Scientist: The target is 3-hydroxyacyl-[acyl-carrier-protein] dehydratase FabZ from Chloroflexus aggregans: MLSIQEIMALIPHRYPFLLVDRIVELEPGVRAVGEKLVSANEPYFQGHFPGNPIMPGVLILEALAQTGAVAALSLPEHAGKLVLFAGIDGARFKRVVRPGDTLRLEVQLERMRRGIGKGQARATVADQLACEAELLFAVTDPTK

The starting minibinder is: SPSKFDIAKSFAEKIGEKYGLPHEKWLFVFLVLYHEYRARGKVNEKRVKKYIEKLFKRKGLSEKEQKEYYKTFELFKKNGLLELLN

The two are predicted to dock like this:
Amino acid sequence: MLSIQEIMALIPHRYPFLLVDRIVELEPGVRAVGEKLVSANEPYFQGHFPGNPIMPGVLILEALAQTGAVAALSLPEHAGKLVLFAGIDGARFKRVVRPGDTLRLEVQLERMRRGIGKGQARATVADQLACEAELLFAVTDPTK
Amino acid sequence: SPSKFDIAKSFAEKIGEKYGLPHEKWLFVFLVLYHEYRARGKVNEKRVKKYIEKLFKRKGLSEKEQKEYYKTFELFKKNGLLELLN
């Protein structure tokens, strides 16, 4: 299990774009399960949507990607690198996510090829599927 | 029943707290130790030092920062983390 301080030690994301509160399961380079407590105070609810707070589906995908980045960057050979989207395939949004929900964010990594990785991603609320997708990502050296 | 990862990570965390080690240092060194255990069934000190050296080159760590990573490894060794993994 990883705390928010430990997550911040592995991935560069910070408020207001750090979307994983803890890691509850980790197998480095293979799999991670994160949690996000969806709160009414999050800034995107002001605009999405006024009077009807719904977590944007693209931010559920981002939370899944950050969980996958923890799994990838916990390998020593990838420490200090960046994880960037290369693609998103087969994304489906099955349930609306609202303030008060706890997202369970599961990402299973496949073997990387030429710096391109693939992850099978599922987000659930109370064991009900909210989002699934295949994430394609690049693990790359920082530009500076 | 906690995994070997969770047991060893909890042990490393307690050492990090005891000695006031920054999260980036103790977590990286722990992940190197765990990686060596998984890859080879036991921890090799020479390879641990090679991973610290690689991180230095990648991130441009100062000599002082690099020494702090080596000190973190020595504290883990002194406090029995290698025995726990091996």

Colleague: All structures and binding outcomes here are predictions, with no measured affinities behind them.

Scientist: In binder helix 2, Glu24 touches target Ala9 and Arg38 forms a salt bridge with target Glu27. If the p.Glu24Arg+p.Arg38Glu variant were made, would it lose grip?

Colleague: Yes, its predicted grip would loosen sharply. Arg24 lands near the target's positive Arg14, while Glu38 has no stable partner. Charge repulsion and the lost bridge probably both hurt.

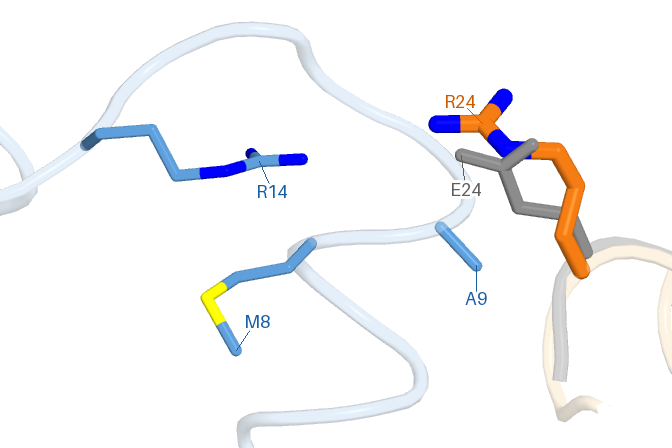
p.Glu24Arg near target Met8, Ala9 and Arg14, with the old side chain gray, the new one orange and target residues blue. These views use one predicted model apiece and draw its polar contacts as dashes; the text goes by what most predictions agree on, which may be fewer bonds.

Scientist: Phe5 in binder helix 1 rests against target Leu26 and Pro28, and Tyr51 in helix 3 against target Pro76. Tell me if p.Phe5Thr+p.Tyr51Trp compromises binding.

Colleague: Yes, predicted binding is severely compromised. Trp51 reaches target Pro76 and Glu77, but Thr5 makes no lasting contact, and binder Asp6 loses its hydrogen bond to the target's Met1 backbone. Threonine may be too small to cover that hydrophobic patch.

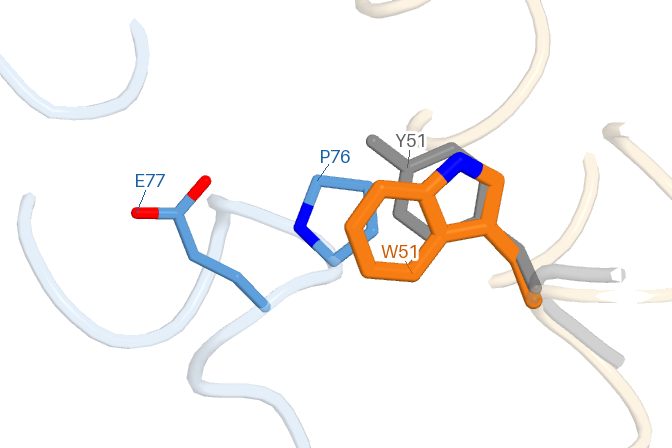
p.Tyr51Trp beside target Pro76 and Glu77.

Scientist: Binder Lys9, in helix 1, hydrogen-bonds to the target's Met1 backbone and pairs with its Glu6. Binder Tyr34, in helix 2, touches target Pro28. Does p.Lys9Asn+p.Tyr34Ser disrupt association?

Colleague: Yes, predicted association is badly disrupted, and no reliable arrangement emerges. New contacts are therefore uncertain, but asparagine lacks lysine's charge and reach, and serine lacks tyrosine's ring.

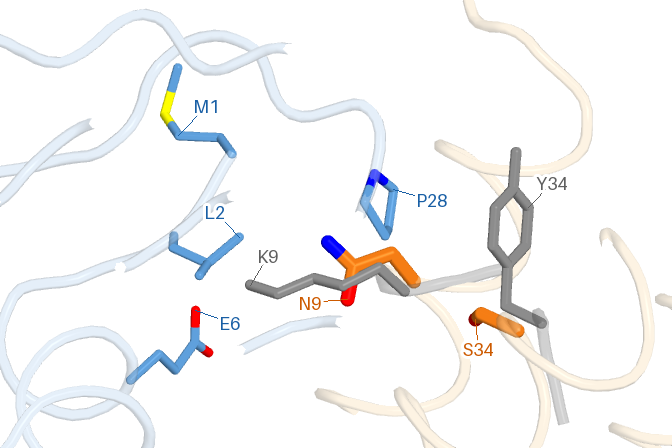
p.Lys9Asn+p.Tyr34Ser overlaid on the earlier pose, with target Met1, Leu2, Glu6 and Pro28.

Scientist: Binder His23, in helix 2, meets target Gln5, and Leu55, in helix 3, meets target Ala79. Could p.His23Ile+p.Leu55Tyr cost the binder some grip?

Colleague: No, the modelled grip tightens, and this becomes the working design. Ile23 lies against target Gln5 and Glu6, while Tyr55 keeps the Ala79 contact. Broader packing may outweigh binder Arg58's lost hydrogen bond to the target's Glu77 backbone, though either mutation could be responsible.

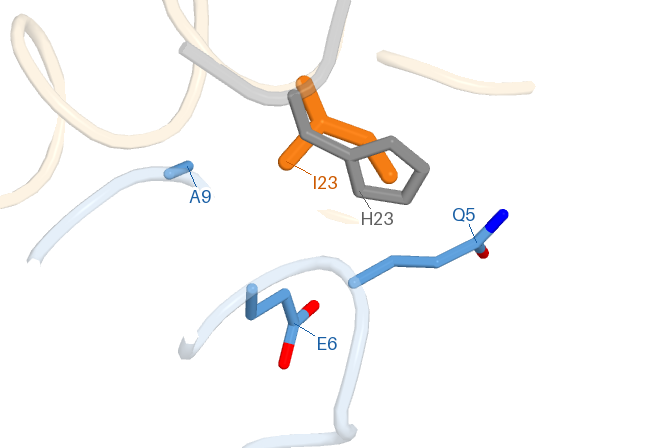
p.His23Ile with target Gln5, Glu6 and Ala9.

Scientist: Binder Ile23 now contacts target Gln5 and Glu6, and Leu31, in helix 2, contacts target Ser74. What happens to binding if we go with p.Ile23Leu+p.Leu31Ala?

Colleague: Predicted binding gets much weaker. Leu23 keeps both partners, but Ala31 only grazes target Ser74 and Pro76. A gap left by the shorter side chain is the likelier cause.

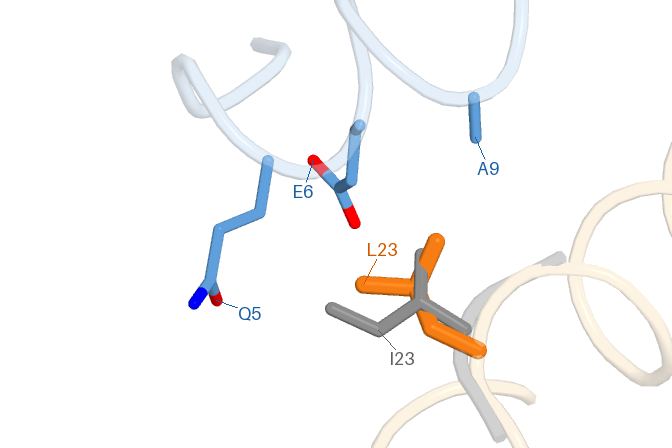
p.Ile23Leu with target Gln5, Glu6 and Ala9.

Scientist: His35 in binder helix 2 touches target Pro76, while Lys59 in helix 3 just brushes target Gly80. If the p.His35Ser+p.Lys59Arg variant were made, would it lose grip?

Colleague: No, its computed grip stays about the same, so the working design stands. Both replacements keep their predecessors' contacts, suggesting that position 35 doesn't need a ring.

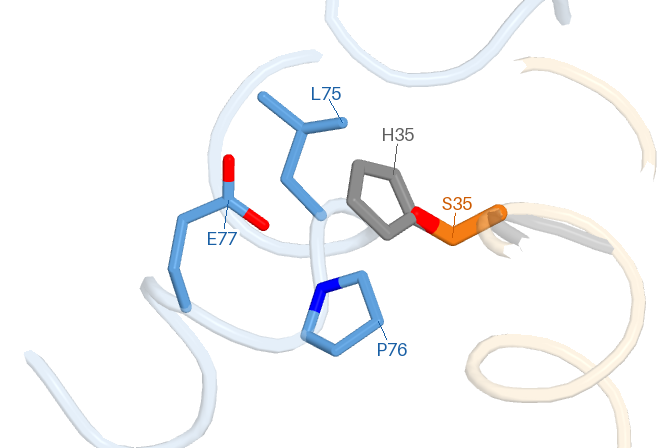
p.His35Ser beside target Leu75, Pro76 and Glu77.

Scientist: In binder helix 2, Leu27 sits against target Glu6 and Leu10. Tyr34 now touches target Glu27 and Pro28, hydrogen-bonding to the glutamate. Tell me if p.Leu27Phe+p.Tyr34Phe compromises binding.

Colleague: Yes, modelled binding is compromised. Phe27 adds target Leu2 to its contacts, but Phe34, lacking the hydroxyl, retains only Pro28. The missing hydrogen bond could explain it, as could crowding at position 27.

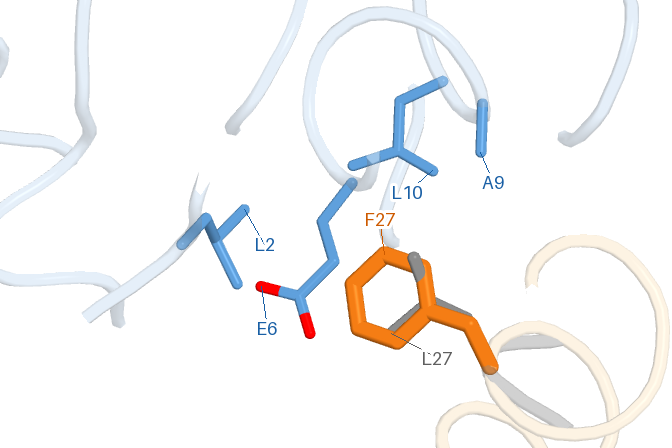
p.Leu27Phe among target Leu2, Glu6, Ala9 and Leu10.

Scientist: Binder Phe5 now covers target Leu2, Leu26 and Pro28, and binder Arg38 still pairs with target Glu27. Does p.Phe5Leu+p.Arg38Leu disrupt association?

Colleague: Yes, association is predicted to suffer greatly. Leu5 reaches only target Leu26, and Leu38 finds no consistent partner. Hydrophobicity alone seems unable to replace a broad ring and a salt bridge.

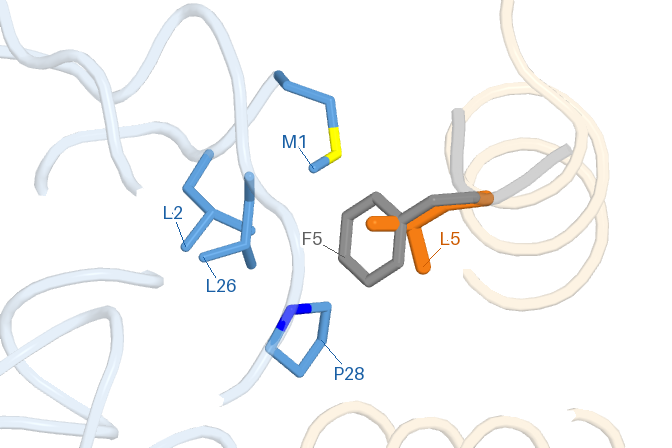
p.Phe5Leu near target Met1, Leu2, Leu26 and Pro28.

Scientist: Binder Glu24 now only skims target Ala9, while binder Tyr34 engages target Glu27 and Pro28. Could p.Glu24Leu+p.Tyr34Arg cost some grip?

Colleague: Yes, the predicted grip loosens drastically, with no dependable placement. Arginine might seem a good match for target Glu27, but it may not reproduce the ring's fit against Pro28. Leu24 could contribute too.

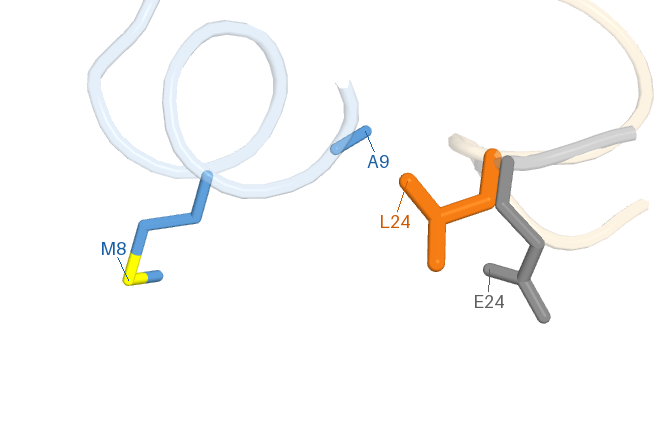
p.Glu24Leu overlaid on the earlier pose, with target Met8 and Ala9.

Scientist: Binder Lys9 holds target Met1 and Glu6. Arg58, in binder helix 3, hydrogen-bonds to the target's Ala79 backbone and lies against its Lys81, despite their like charges. What happens with p.Lys9Met+p.Arg58Asn?

Colleague: Computed binding gets far weaker, and the complex can't be placed with confidence. Methionine cannot make lysine's polar bonds, and asparagine may be too short to reach the target's loop.

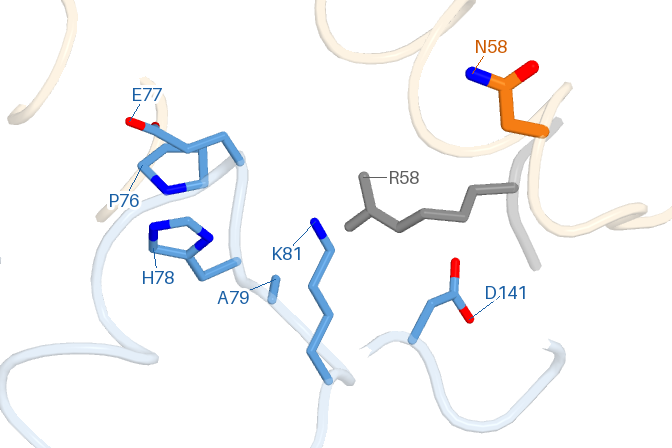
p.Arg58Asn overlaid on the earlier pose, with target Pro76 through Ala79, Lys81 and Asp141.

Scientist: Binder His35 and Tyr51 both touch target Pro76. If the p.His35Leu+p.Tyr51Ile variant were made, would it lose grip?

Colleague: No, its predicted grip is essentially unchanged, and we keep the working design. Both still touch Pro76, Leu35 adds target Pro28 and Leu75, and binder Arg38 gains a hydrogen bond to Pro28's backbone. The contacts don't explain why these additions bring no gain.

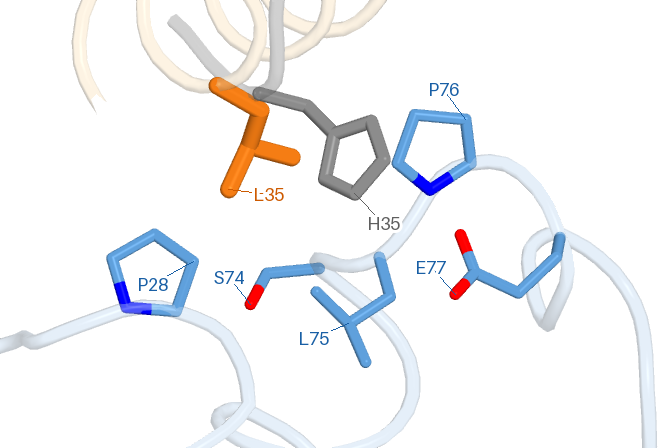
p.His35Leu among target Pro28, Ser74, Leu75, Pro76 and Glu77.

Scientist: Val43, in a binder loop, has no regular target contact, while binder Tyr51 meets target Pro76. Tell me if p.Val43Ile+p.Tyr51Arg compromises binding.

Colleague: It doesn't; it strengthens predicted binding, giving a new working design. Ile43 stays off the target, Arg51 keeps Pro76, and binder Phe28 gains contact with that proline. A positive charge near target Glu77 may help, although no salt bridge appears in this variant.

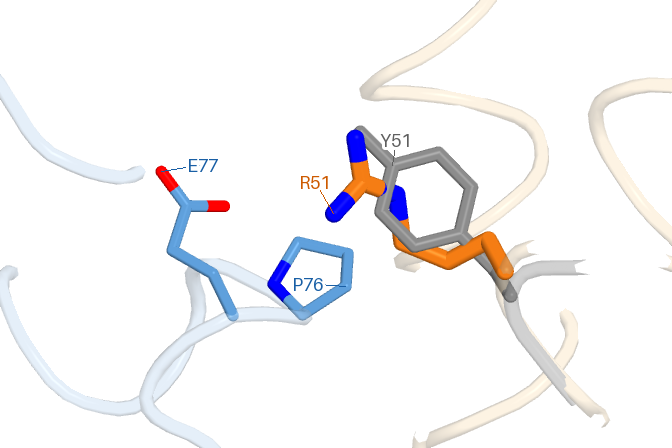
p.Tyr51Arg beside target Pro76 and Glu77.

Scientist: Binder Ile23 touches target Gln5 and Glu6, and binder Leu27 touches target Glu6 and Leu10. Does p.Ile23Phe+p.Leu27Phe disrupt association?

Colleague: Yes, modelled association is strongly disrupted. Yet Phe23 adds target Ala9 and Phe27 adds target Leu2, so lost packing doesn't explain it. Two rings may be too bulky against this target helix.

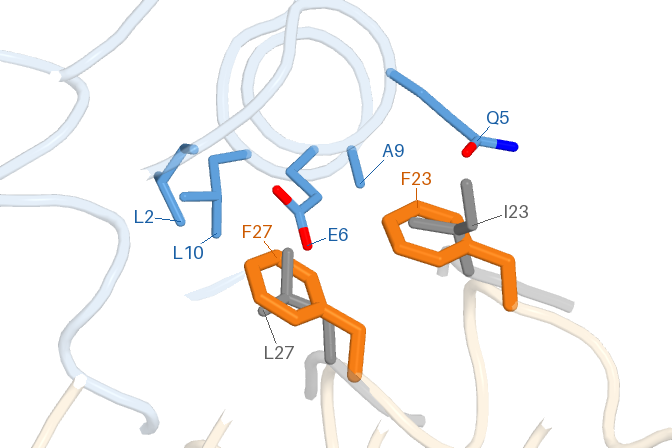
p.Ile23Phe+p.Leu27Phe with target Leu2, Gln5, Glu6, Ala9 and Leu10.

Scientist: Binder Leu31 meets target Ser74. Binder Arg58 bonds to the target's Ala79 backbone and touches its Lys81 and Asp141. Could p.Leu31Val+p.Arg58Ile cost some grip?

Colleague: Yes, the computed grip loosens greatly, and no trustworthy pose is found. Valine has less reach than leucine, and isoleucine's side chain cannot donate a hydrogen bond. Either might be the cause.

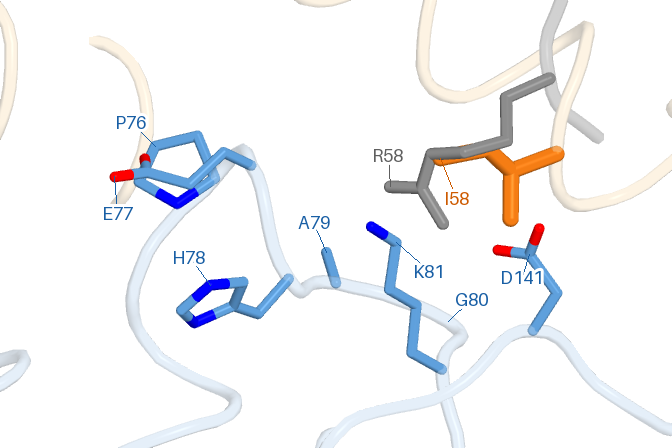
p.Arg58Ile near target Pro76 through Lys81 and Asp141.

Scientist: With binder Leu27 against target Glu6 and Leu10, and binder Arg58 against target Ala79, Lys81 and Asp141, what happens if we go with p.Leu27Trp+p.Arg58His?

Colleague: Predicted binding falls steeply, leaving the binder's position uncertain. Tryptophan may overfill leucine's space, while histidine is shorter than arginine and mostly uncharged.

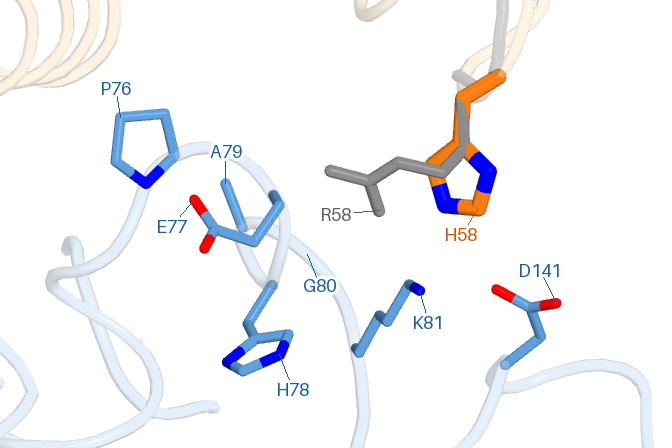
p.Arg58His near target Pro76 through Lys81 and Asp141.

Scientist: Pro22, in a binder loop, has no persistent target contact, and binder His35 touches target Pro76. If the p.Pro22Ser+p.His35Thr variant were made, would it lose grip?

Colleague: No, its predicted grip would tighten, making it the working design. Ser22 stays off the target, Thr35 meets target Pro28, and binder Arg51 leaves Pro76 and pairs with target Glu77. That rearrangement may help, though so might a more flexible loop.

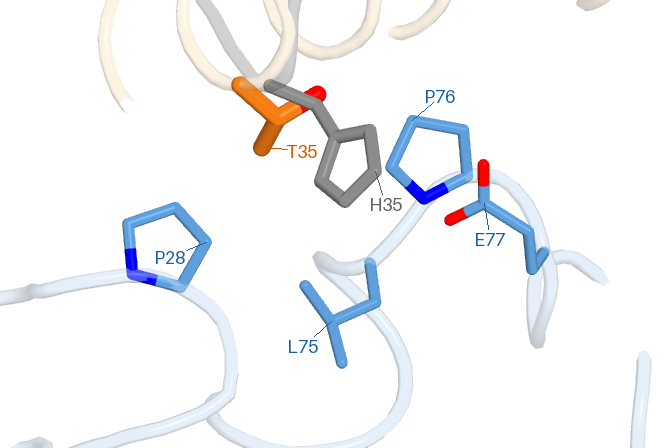
p.His35Thr with target Pro28, Leu75, Pro76 and Glu77.

Scientist: Binder Leu31 touches target Ser74, and binder Arg51 has that salt bridge to Glu77. Tell me if p.Leu31Thr+p.Arg51Lys compromises binding.

Colleague: Yes, computed binding is compromised. Thr31 scarcely reaches target Ser74 and Pro76, and Lys51 holds no contact despite keeping the charge. Both replacements may simply be too short.

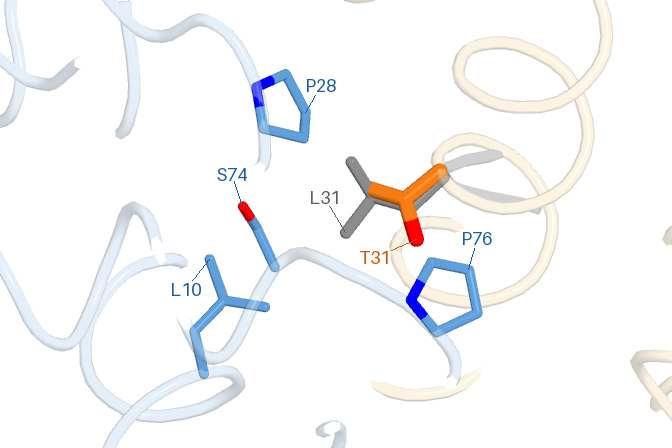
p.Leu31Thr among target Leu10, Pro28, Ser74 and Pro76.

Scientist: Binder Thr35 rests against target Pro28, and binder Arg51 pairs with target Glu77. Does restoring the starting residues, p.Thr35His+p.Arg51Tyr, disrupt association?

Colleague: Yes, predicted association is disrupted. Both return to target Pro76, and the salt bridge disappears. Binder Phe28 loses target Pro76, Tyr34 its packing against target Glu27, and Arg38 its bond to target Pro28. This suggests Thr35 and Arg51 help as a pair, without showing their separate shares.

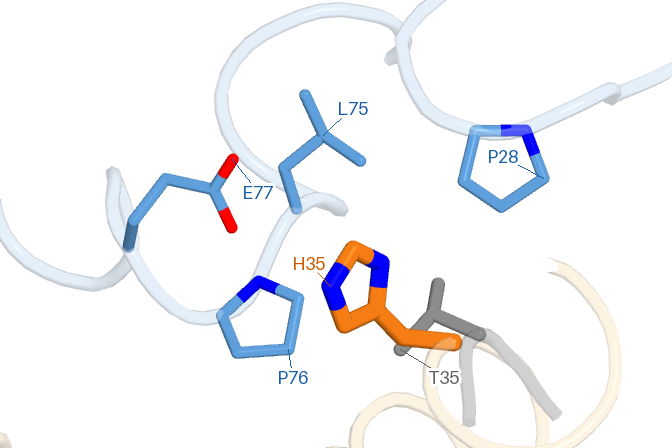
p.Thr35His with target Pro28, Leu75, Pro76 and Glu77.

Scientist: Which design comes out best overall?

Colleague: The working design, carrying p.Pro22Ser+p.His23Ile+p.His35Thr+p.Val43Ile+p.Tyr51Arg+p.Leu55Tyr. It has a confidently modelled interface and is predicted to bind far better than the start: SPSKFDIAKSFAEKIGEKYGLSIEKWLFVFLVLYTEYRARGKINEKRVKKRIEKYFKRKGLSEKEQKEYYKTFELFKKNGLLELLN

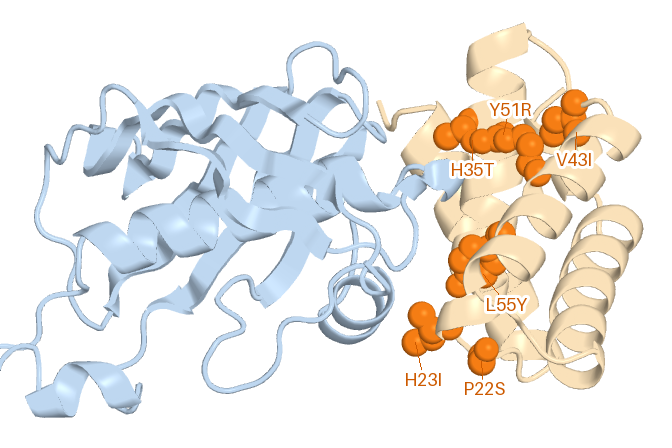
The final complex, with the target pale blue, the binder pale orange and side chains that differ from the start as orange spheres.

Scientist: What does this target want from a binder?

Colleague: Since mutations come in pairs, individual preferences are inferences. For packing, the predictions favor aromatic binder Phe5 over target Leu2, Leu26 and Pro28, medium aliphatic Ile23 and Leu27 against the target's first helix, and full-length Leu31 against its Ser74. Binder Phe28, Val32 and Tyr55 cover the target's Pro76 and Ala79 patch.

For polar contacts, they favor long, positive binder side chains: Lys9 for target Glu6, Arg38 for target Glu27, Arg51 for target Glu77, and Arg58 for the target's Ala79 backbone. Binder Tyr34 offers both a ring for target Pro28 and a hydroxyl for target Glu27. Binder positions 35 and 51 tolerate variety, with threonine and arginine the favored pair.

The predictions argue against shrinking binder positions 5 or 31, putting rings at 27, replacing Tyr34, removing the charges at 9, 38 or 58, and placing a positive charge at 24, near target Arg14.